Side-chain swaps in a minibinder against a DUF732 domain-containing protein

The target is a DUF732 domain-containing protein from Synechococcales.

Target sequence: MRSLRLGLAVVLGLATAFSGSSAIAASALLESVKQNPQVAKSLCAEFRKLNSQGVRSSSPQAIAMVARRQGISPSDAEIVITYVVGLHCPDVR

Starting binder sequence: QEESEEEEEEFERLRREIIRRFQRIVKALAEEVPDDPEEKRALARQLYRMIREAGEELDGYMEEGEKESLLDELREMVREFL

Predicted starting complex, target first:
């Protein structure tokens, strides 16, 4: 029983390869979301649906959903979620 | 004793990765959000909420002193963002 060695791979996010391209991709992605309010609206609706199921927008499930739909890394998805929830749907948990 | 040292190294890596991920988010928001104080405050509220949630996730995986030191470092980043 190695409980301390069963670390949260989720916290690490498997993000070993994000250092260079992620920063550039994140900037372009946030600009795209700013220019297309329907993206923010759609994501807010999805987050509210997840919240109704007891799932937070910060959860791995929400991060994976955004990463898949936007074709971006989980790290970039966290940036998008933070932006969208903070500015467009602050009632989302 | 060797397990303790490996655990300390693992915690240091976890701490650094959390800081790096949070820095990336804050930097991206700072670059993309205009100097609008209302928008910055809204994003700061969300960032503080994320720090609180991170603290909840780290319960049982970090000692309280190490956790509070990490969370304070994250809060400092939000203060600089504002």
């Amino acid at each position: 029983m190695r409980s301390l060695r069963l670390g949260l791979a989720v916290v690490l996010g498997l993000a070993t390869a994000f250092s260079g391209s992620s920063a550039i991709a994140a900037s372009a992605l946030l600009e795209s979301v700013k220019q297309n309010p329907q993206v923010a609206k759609s994501l807010c609706a999805e987050f509210r649906k997840l919240n109704s199921q007891g799932v937070r927008s910060s959860s791995p499930q929400a991060i994976a959903m955004v990463a898949r739909r936007q074709g971006i890394s989980p790290s970039d998805a966290e940036i998008v979620i933070t932006y969208v929830v903070g500015l467009h749907c602050p009632d989302v948990r | 004793q060797e397990e303790s040292e490996e655990e300390e190294e693992e915690f240091e890596r976890l701490r650094r990765e959390i800081i790096r991920r949070f820095q990336r988010i804050v930097k991206a928001l700072a670059e993309e959000v205009p100097d609008d104080p209302e928008e910055k405050r809204a994003l700061a509220r969300q960032l503080y909420r994320m720090i609180r949630e991170a603290g909840e996730e780290l319960d049982g995986y970090m000692e309280e002193g190490e956790k509070e030191s990490l969370l304070d470092e994250l809060r400092e980043m939000v203060r600089e963002f504002l």

All structures and outcomes here are model predictions, and none has been measured in an experiment.

Mutant 1. With R to E at position 21 and L to E at position 43 in place, predicted binding falls far below the baseline, the best design so far, which here is the starting binder. The binder's R21 forms a salt bridge with target E78, and its L43 lies against target Y83, G86 and L87. The model cannot place the mutant with confidence. Like charge near E78 and a carboxylate on a hydrophobic patch are both plausible causes. The swaps are dropped.

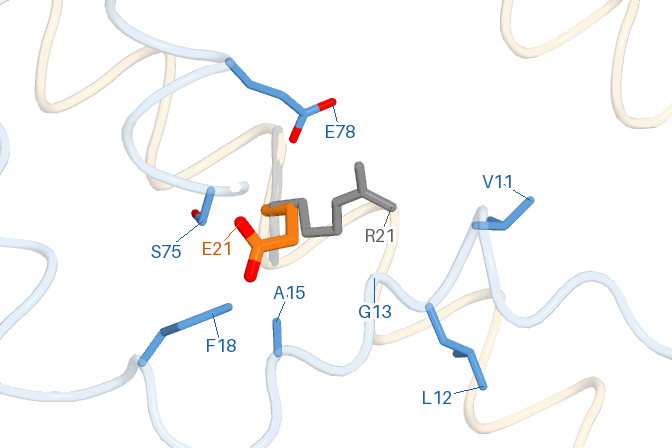
R to E at position 21, laid onto the baseline pose near target A15, S75 and E78, with the old side chain gray, the new one orange and target residues blue. Dashes in these pictures mark polar contacts in a single prediction; only those that persist from model to model count as bonds in the text.

Mutant 2. Should L to S at position 29 and Y to F at position 61 be made, predicted recognition of the target will continue about unaltered. L29 rests on target Y83, whereas the short serine only grazes I79 and Y83. Binder E32 gains contact with Y83, which may compensate. F61 meets target L8 as the tyrosine does, so the hydroxyl seems dispensable. The baseline stands.

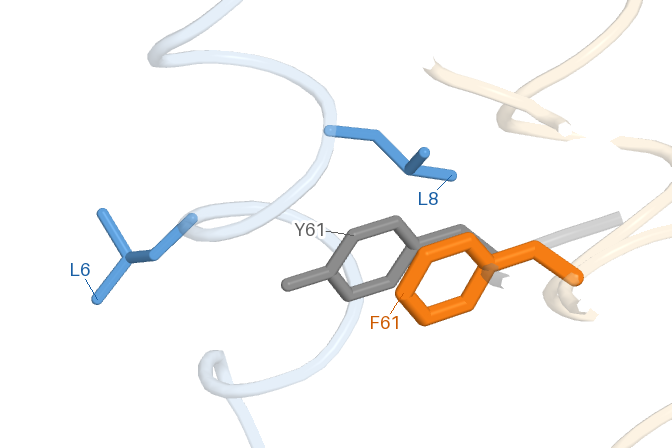
Y to F at position 61, with target L6 and L8.

Mutant 3. Once E to R at position 32 and E to R at position 53 are in the sequence, predicted affinity will be essentially unchanged. R32 still lies against target S27 and L30. It loses the glutamate's hydrogen bonds and salt bridge with target K34, but also escapes the like charge of target E31. R53 stays against target R56, with like charges replacing a salt bridge. Neither bridge appears essential, and neither swap is kept.

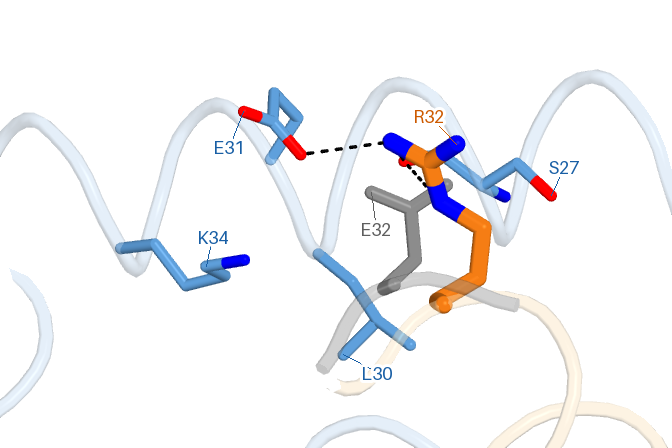
E to R at position 32, with target S27, L30, E31 and K34.

Mutant 4. E to D at position 3, together with E to R at position 53, has a roughly neutral influence on modelled binding. Position 3 has no lasting target contact with either acid. R53 lies against target R56 and R93, while binder R49 loses its hydrogen bond to the backbone of target V92. Arginines can stack despite their charge, which may explain why the reversal is again tolerated. The baseline is retained.

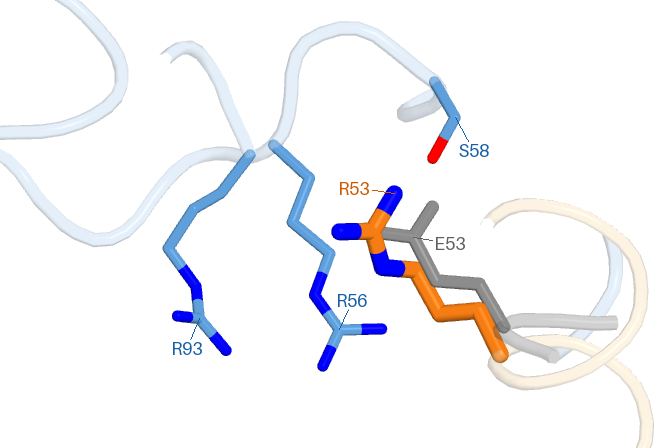
E to R at position 53, with target R56, S58 and R93.

Mutant 5. Carrying E to L at position 10 and E to V at position 17, the binder outperforms the baseline in the prediction. E10 only brushes target L4 and R5, whereas L10 settles against target L8, and binder E7 leaves target L4. Position 17 makes no stable contact before or after. A nonpolar side chain plausibly suits the target's leucine-rich N-terminal stretch better than an acid, though neither swap is tried alone. Both enter the baseline.

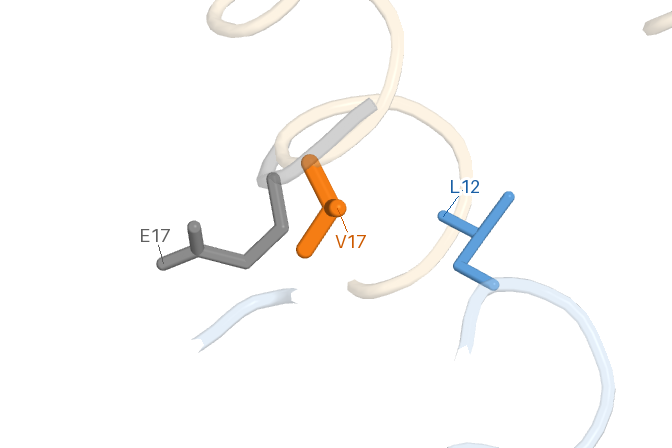
E to V at position 17, with target L12.

Mutant 6. For E to K at position 39 and E to Q at position 57, the model expects binding to hold. K39 rests on target L87 as the glutamate does, suggesting that this contact uses the side chain's aliphatic stem and accepts either charge. Position 57 stays clear of the target. Small contact gains and losses around target S75 to T82 seem to balance, and the swaps are left behind.

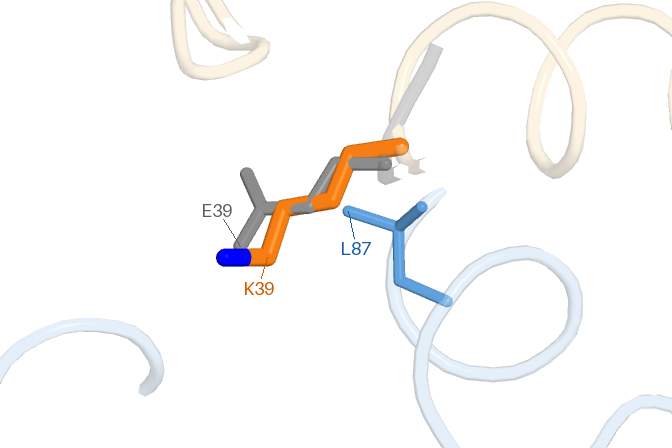
E to K at position 39, with target L87.

Mutant 7. With L to I at position 14 and E to R at position 57 in place, predicted binding falls. Neither original residue holds a target contact in the baseline. I14 now meets target V11, and R57 skims target V10 and S58. These added contacts do not explain the loss. Isoleucine's lower helix propensity might contribute, as might binder E32 coming close to target E31. Both swaps are discarded.

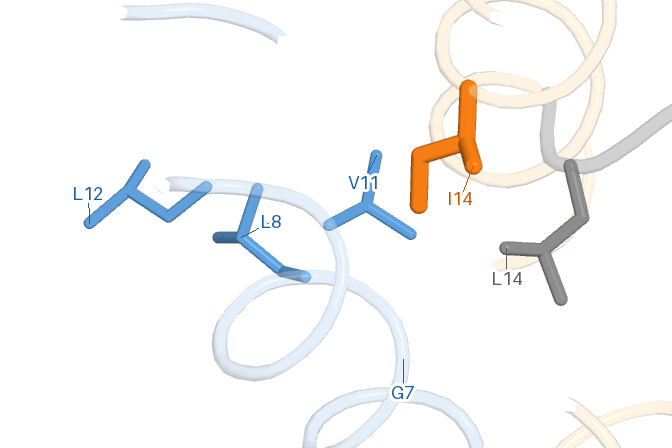
L to I at position 14, with target G7, L8, V11 and L12.

Mutant 8. Should R to E at position 21 and A to F at position 28 be made, predicted recognition will deteriorate sharply. E21 gives up the salt bridge with target E78 and touches target A15 instead. Where A28 meets only target I79, the phenyl ring also reaches A26, S27 and L30. Meanwhile binder R24 loses target S75, and binder I25 loses target T82. The broken bridge is a likely cause, though the ring may also disturb the fit. The baseline stays.

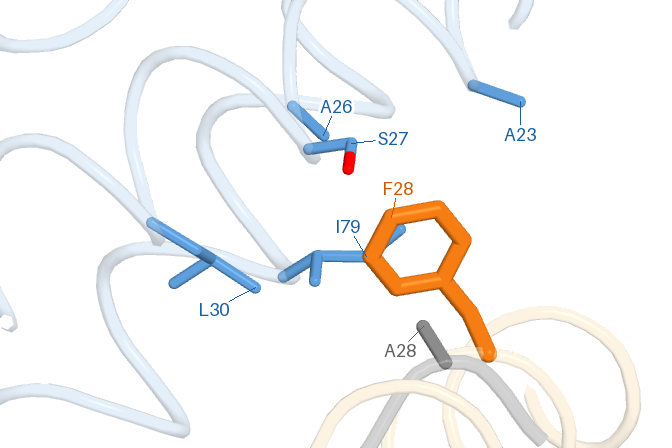
A to F at position 28, with target A23, A26, S27, L30 and I79.

Mutant 9. Once E to A at position 32 and R to M at position 49 are in the sequence, predicted affinity will be higher. A32 loses target S27 but keeps the contact with L30 and the backbone hydrogen bond to K34. R49 hydrogen-bonds to the backbone of target P90 and V92 but sits close to the positive R93, whereas M49 makes no lasting contact. The pose shifts, and binder L43 gains target G86. Relief of charge repulsion may help, although the credit cannot be divided. This mutant becomes the baseline.

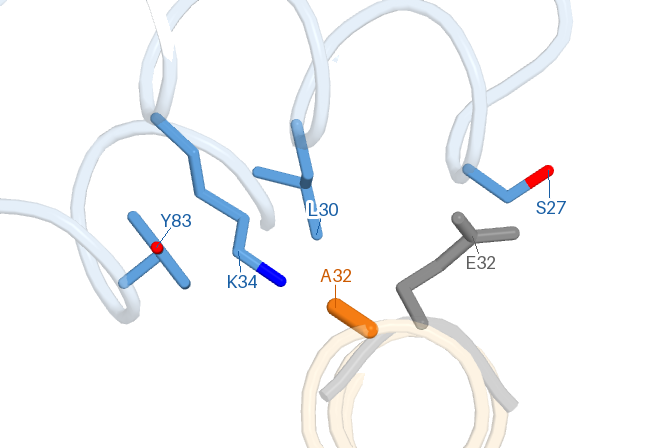
E to A at position 32, with target S27, L30, K34 and Y83.

Mutant 10. M to R at position 49, paired with R to D at position 52, disfavors binding in the model. The restored R49 regains its hydrogen bonds to the backbone of target P90 and V92, and position 52 remains out of contact. The pose moves again, and binder L43 loses target G86. This hints that seating L43 matters more than those hydrogen bonds, but aspartate may also weaken the binder's second helix. M49 and R52 stay.

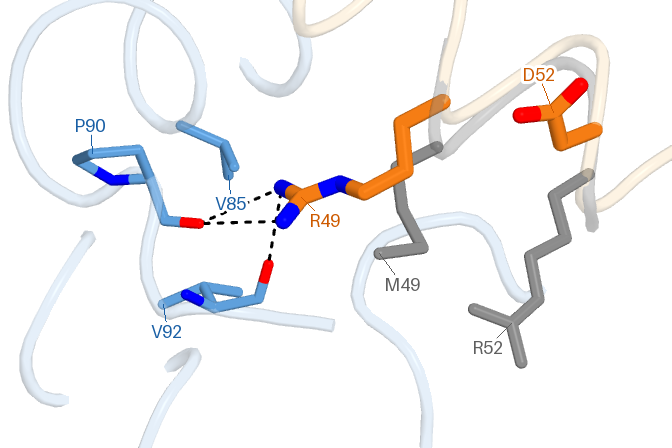
M to R at position 49 and R to D at position 52, with target V85, P90 and V92.

Mutant 11. Given E to A at position 7 and L to I at position 43, the binder is predicted to underperform the baseline. A7 loses only a glancing contact with target R2. I43 keeps target Y83 and L87 but misses G86, and neighboring binder residues pick up contacts without making up the loss. Leucine, which branches farther from the backbone, may better fill the hollow over the glycine. Neither swap is adopted.

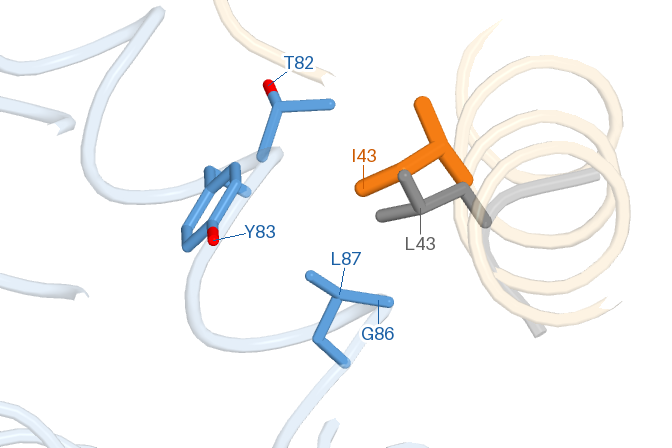
L to I at position 43, with target T82, Y83, G86 and L87.

Mutant 12. For I to L at position 25 and L to F at position 47, the model expects binding to fall steeply. I25 covers target I79 and T82, while L25 covers E78 and I79. F47 presses on target T82, which L47 hardly reaches. Binder R24, A32 and L43 lose target S75, L30 and Y83, respectively. The changed shapes around T82 may unseat both helices, even though the chemistry stays hydrophobic. The baseline is kept.

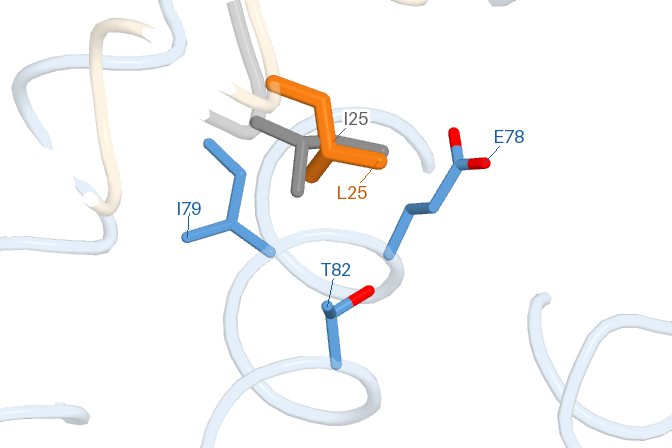
I to L at position 25, with target E78, I79 and T82.

Mutant 13. With E to L at position 39 and E to Q at position 56 in place, predicted binding drops a long way. L39 still touches target L87, but the neutral Q56 loses the salt bridge with target R56. The pose shifts, separating binder R24, I25 and L43 from target S75, T82 and Y83, respectively. The bridge may help hold the binder in register, though L39 could share the blame. Both swaps are set aside.

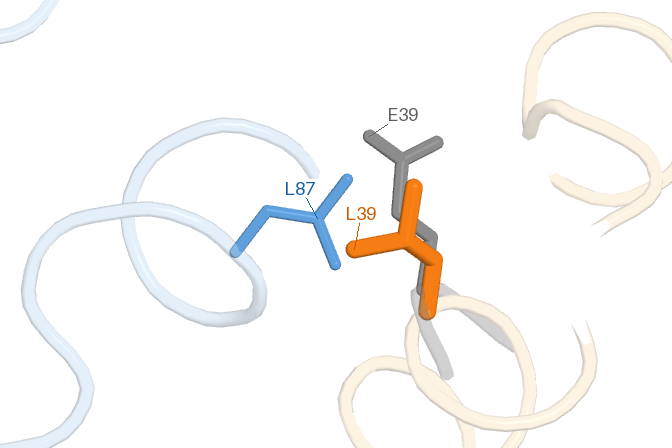
E to L at position 39, with target L87.

Mutant 14. Should E to M at position 39 and L to W at position 43 be made, modelled recognition will deteriorate severely. Both original residues touch target L87, and L43 also covers Y83 and G86. No reliable pose emerges for the mutant. Tryptophan is probably too bulky for a site that leucine fills, although the methionine's role is unresolved. The baseline is unchanged.

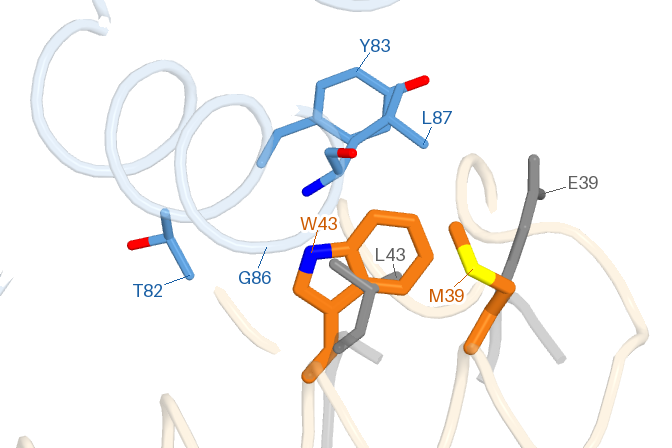
L to W at position 43 and E to M at position 39, with target T82, Y83, G86 and L87.

Mutant 15. Once A to S at position 28 and E to P at position 53 are in the sequence, predicted affinity will be much lower. S28 keeps the contact with target I79. E53 bridges to target R56 and hydrogen-bonds to target S58, whereas P53 only grazes R56. The pose shifts, and binder E56 loses its bridge too. Since arginine is tolerated at position 53, proline distorting the second helix is a likelier cause than the lost charge alone. Neither swap is carried forward.

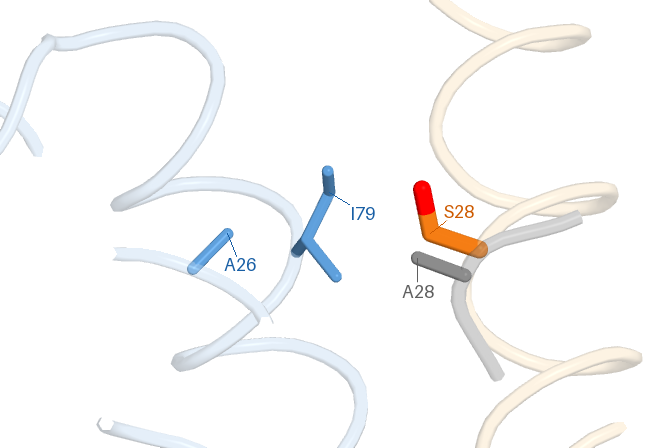
A to S at position 28, with target A26 and I79.

Mutant 16. R to N at position 21, combined with E to D at position 39, strongly disfavors predicted binding. The model finds no trustworthy arrangement for the complex. Asparagine cannot replace the salt bridge with target E78, and aspartate has less stem to lay against target L87. Every mutant lacking R21 fares poorly, which points to that bridge, though each carries another swap. The baseline stands.

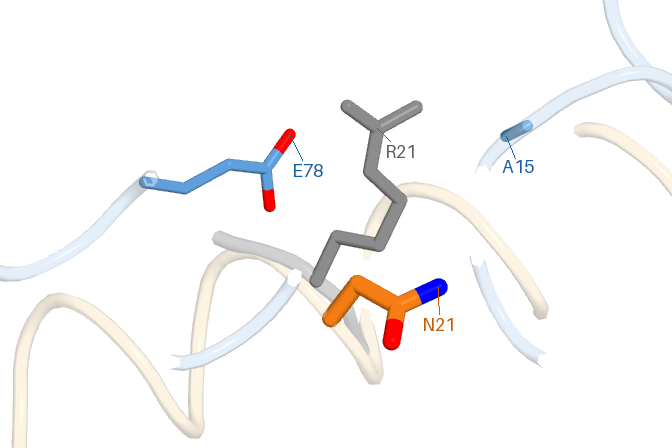
R to N at position 21, laid onto the baseline pose near target A15 and E78.

The best design overall is mutant 9, which is predicted to bind better than the starting binder and has a confidently modelled interface. It carries E to L at position 10, E to V at position 17, E to A at position 32 and R to M at position 49.

Final binder sequence: QEESEEEEELFERLRRVIIRRFQRIVKALAEAVPDDPEEKRALARQLYMMIREAGEELDGYMEEGEKESLLDELREMVREFL

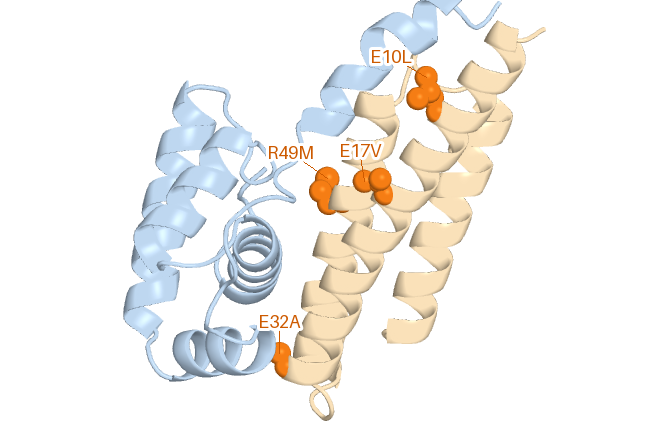
The whole final complex, with the target pale blue, the binder pale orange and the side chains that differ from the start as orange spheres.

The predictions favor a binder that lays two helices along the target's helical stretch from S75 to L87. The binder's first helix needs a long positive side chain at position 21 for target E78, and does best with isoleucine at 25 for I79 and T82 and a small alanine at 28 for I79. In its second helix, leucine at 43 suits target Y83, G86 and L87, supported by Q46 on V85 and G86 and by M50 on T82. An acid at binder position 56 is favored opposite target R56, while positions 39 and 53 accept long side chains of either charge. At the edges, the predictions favor nonpolar residues at binder positions 10, 17, 32 and 49.

Because swaps come in pairs, each single-position preference is an inference. With that caveat, the predictions argue against removing the binder's R21 or E56, putting charge or a different shape at position 43, adding aromatic bulk at 28 or 47, and placing proline in the second helix.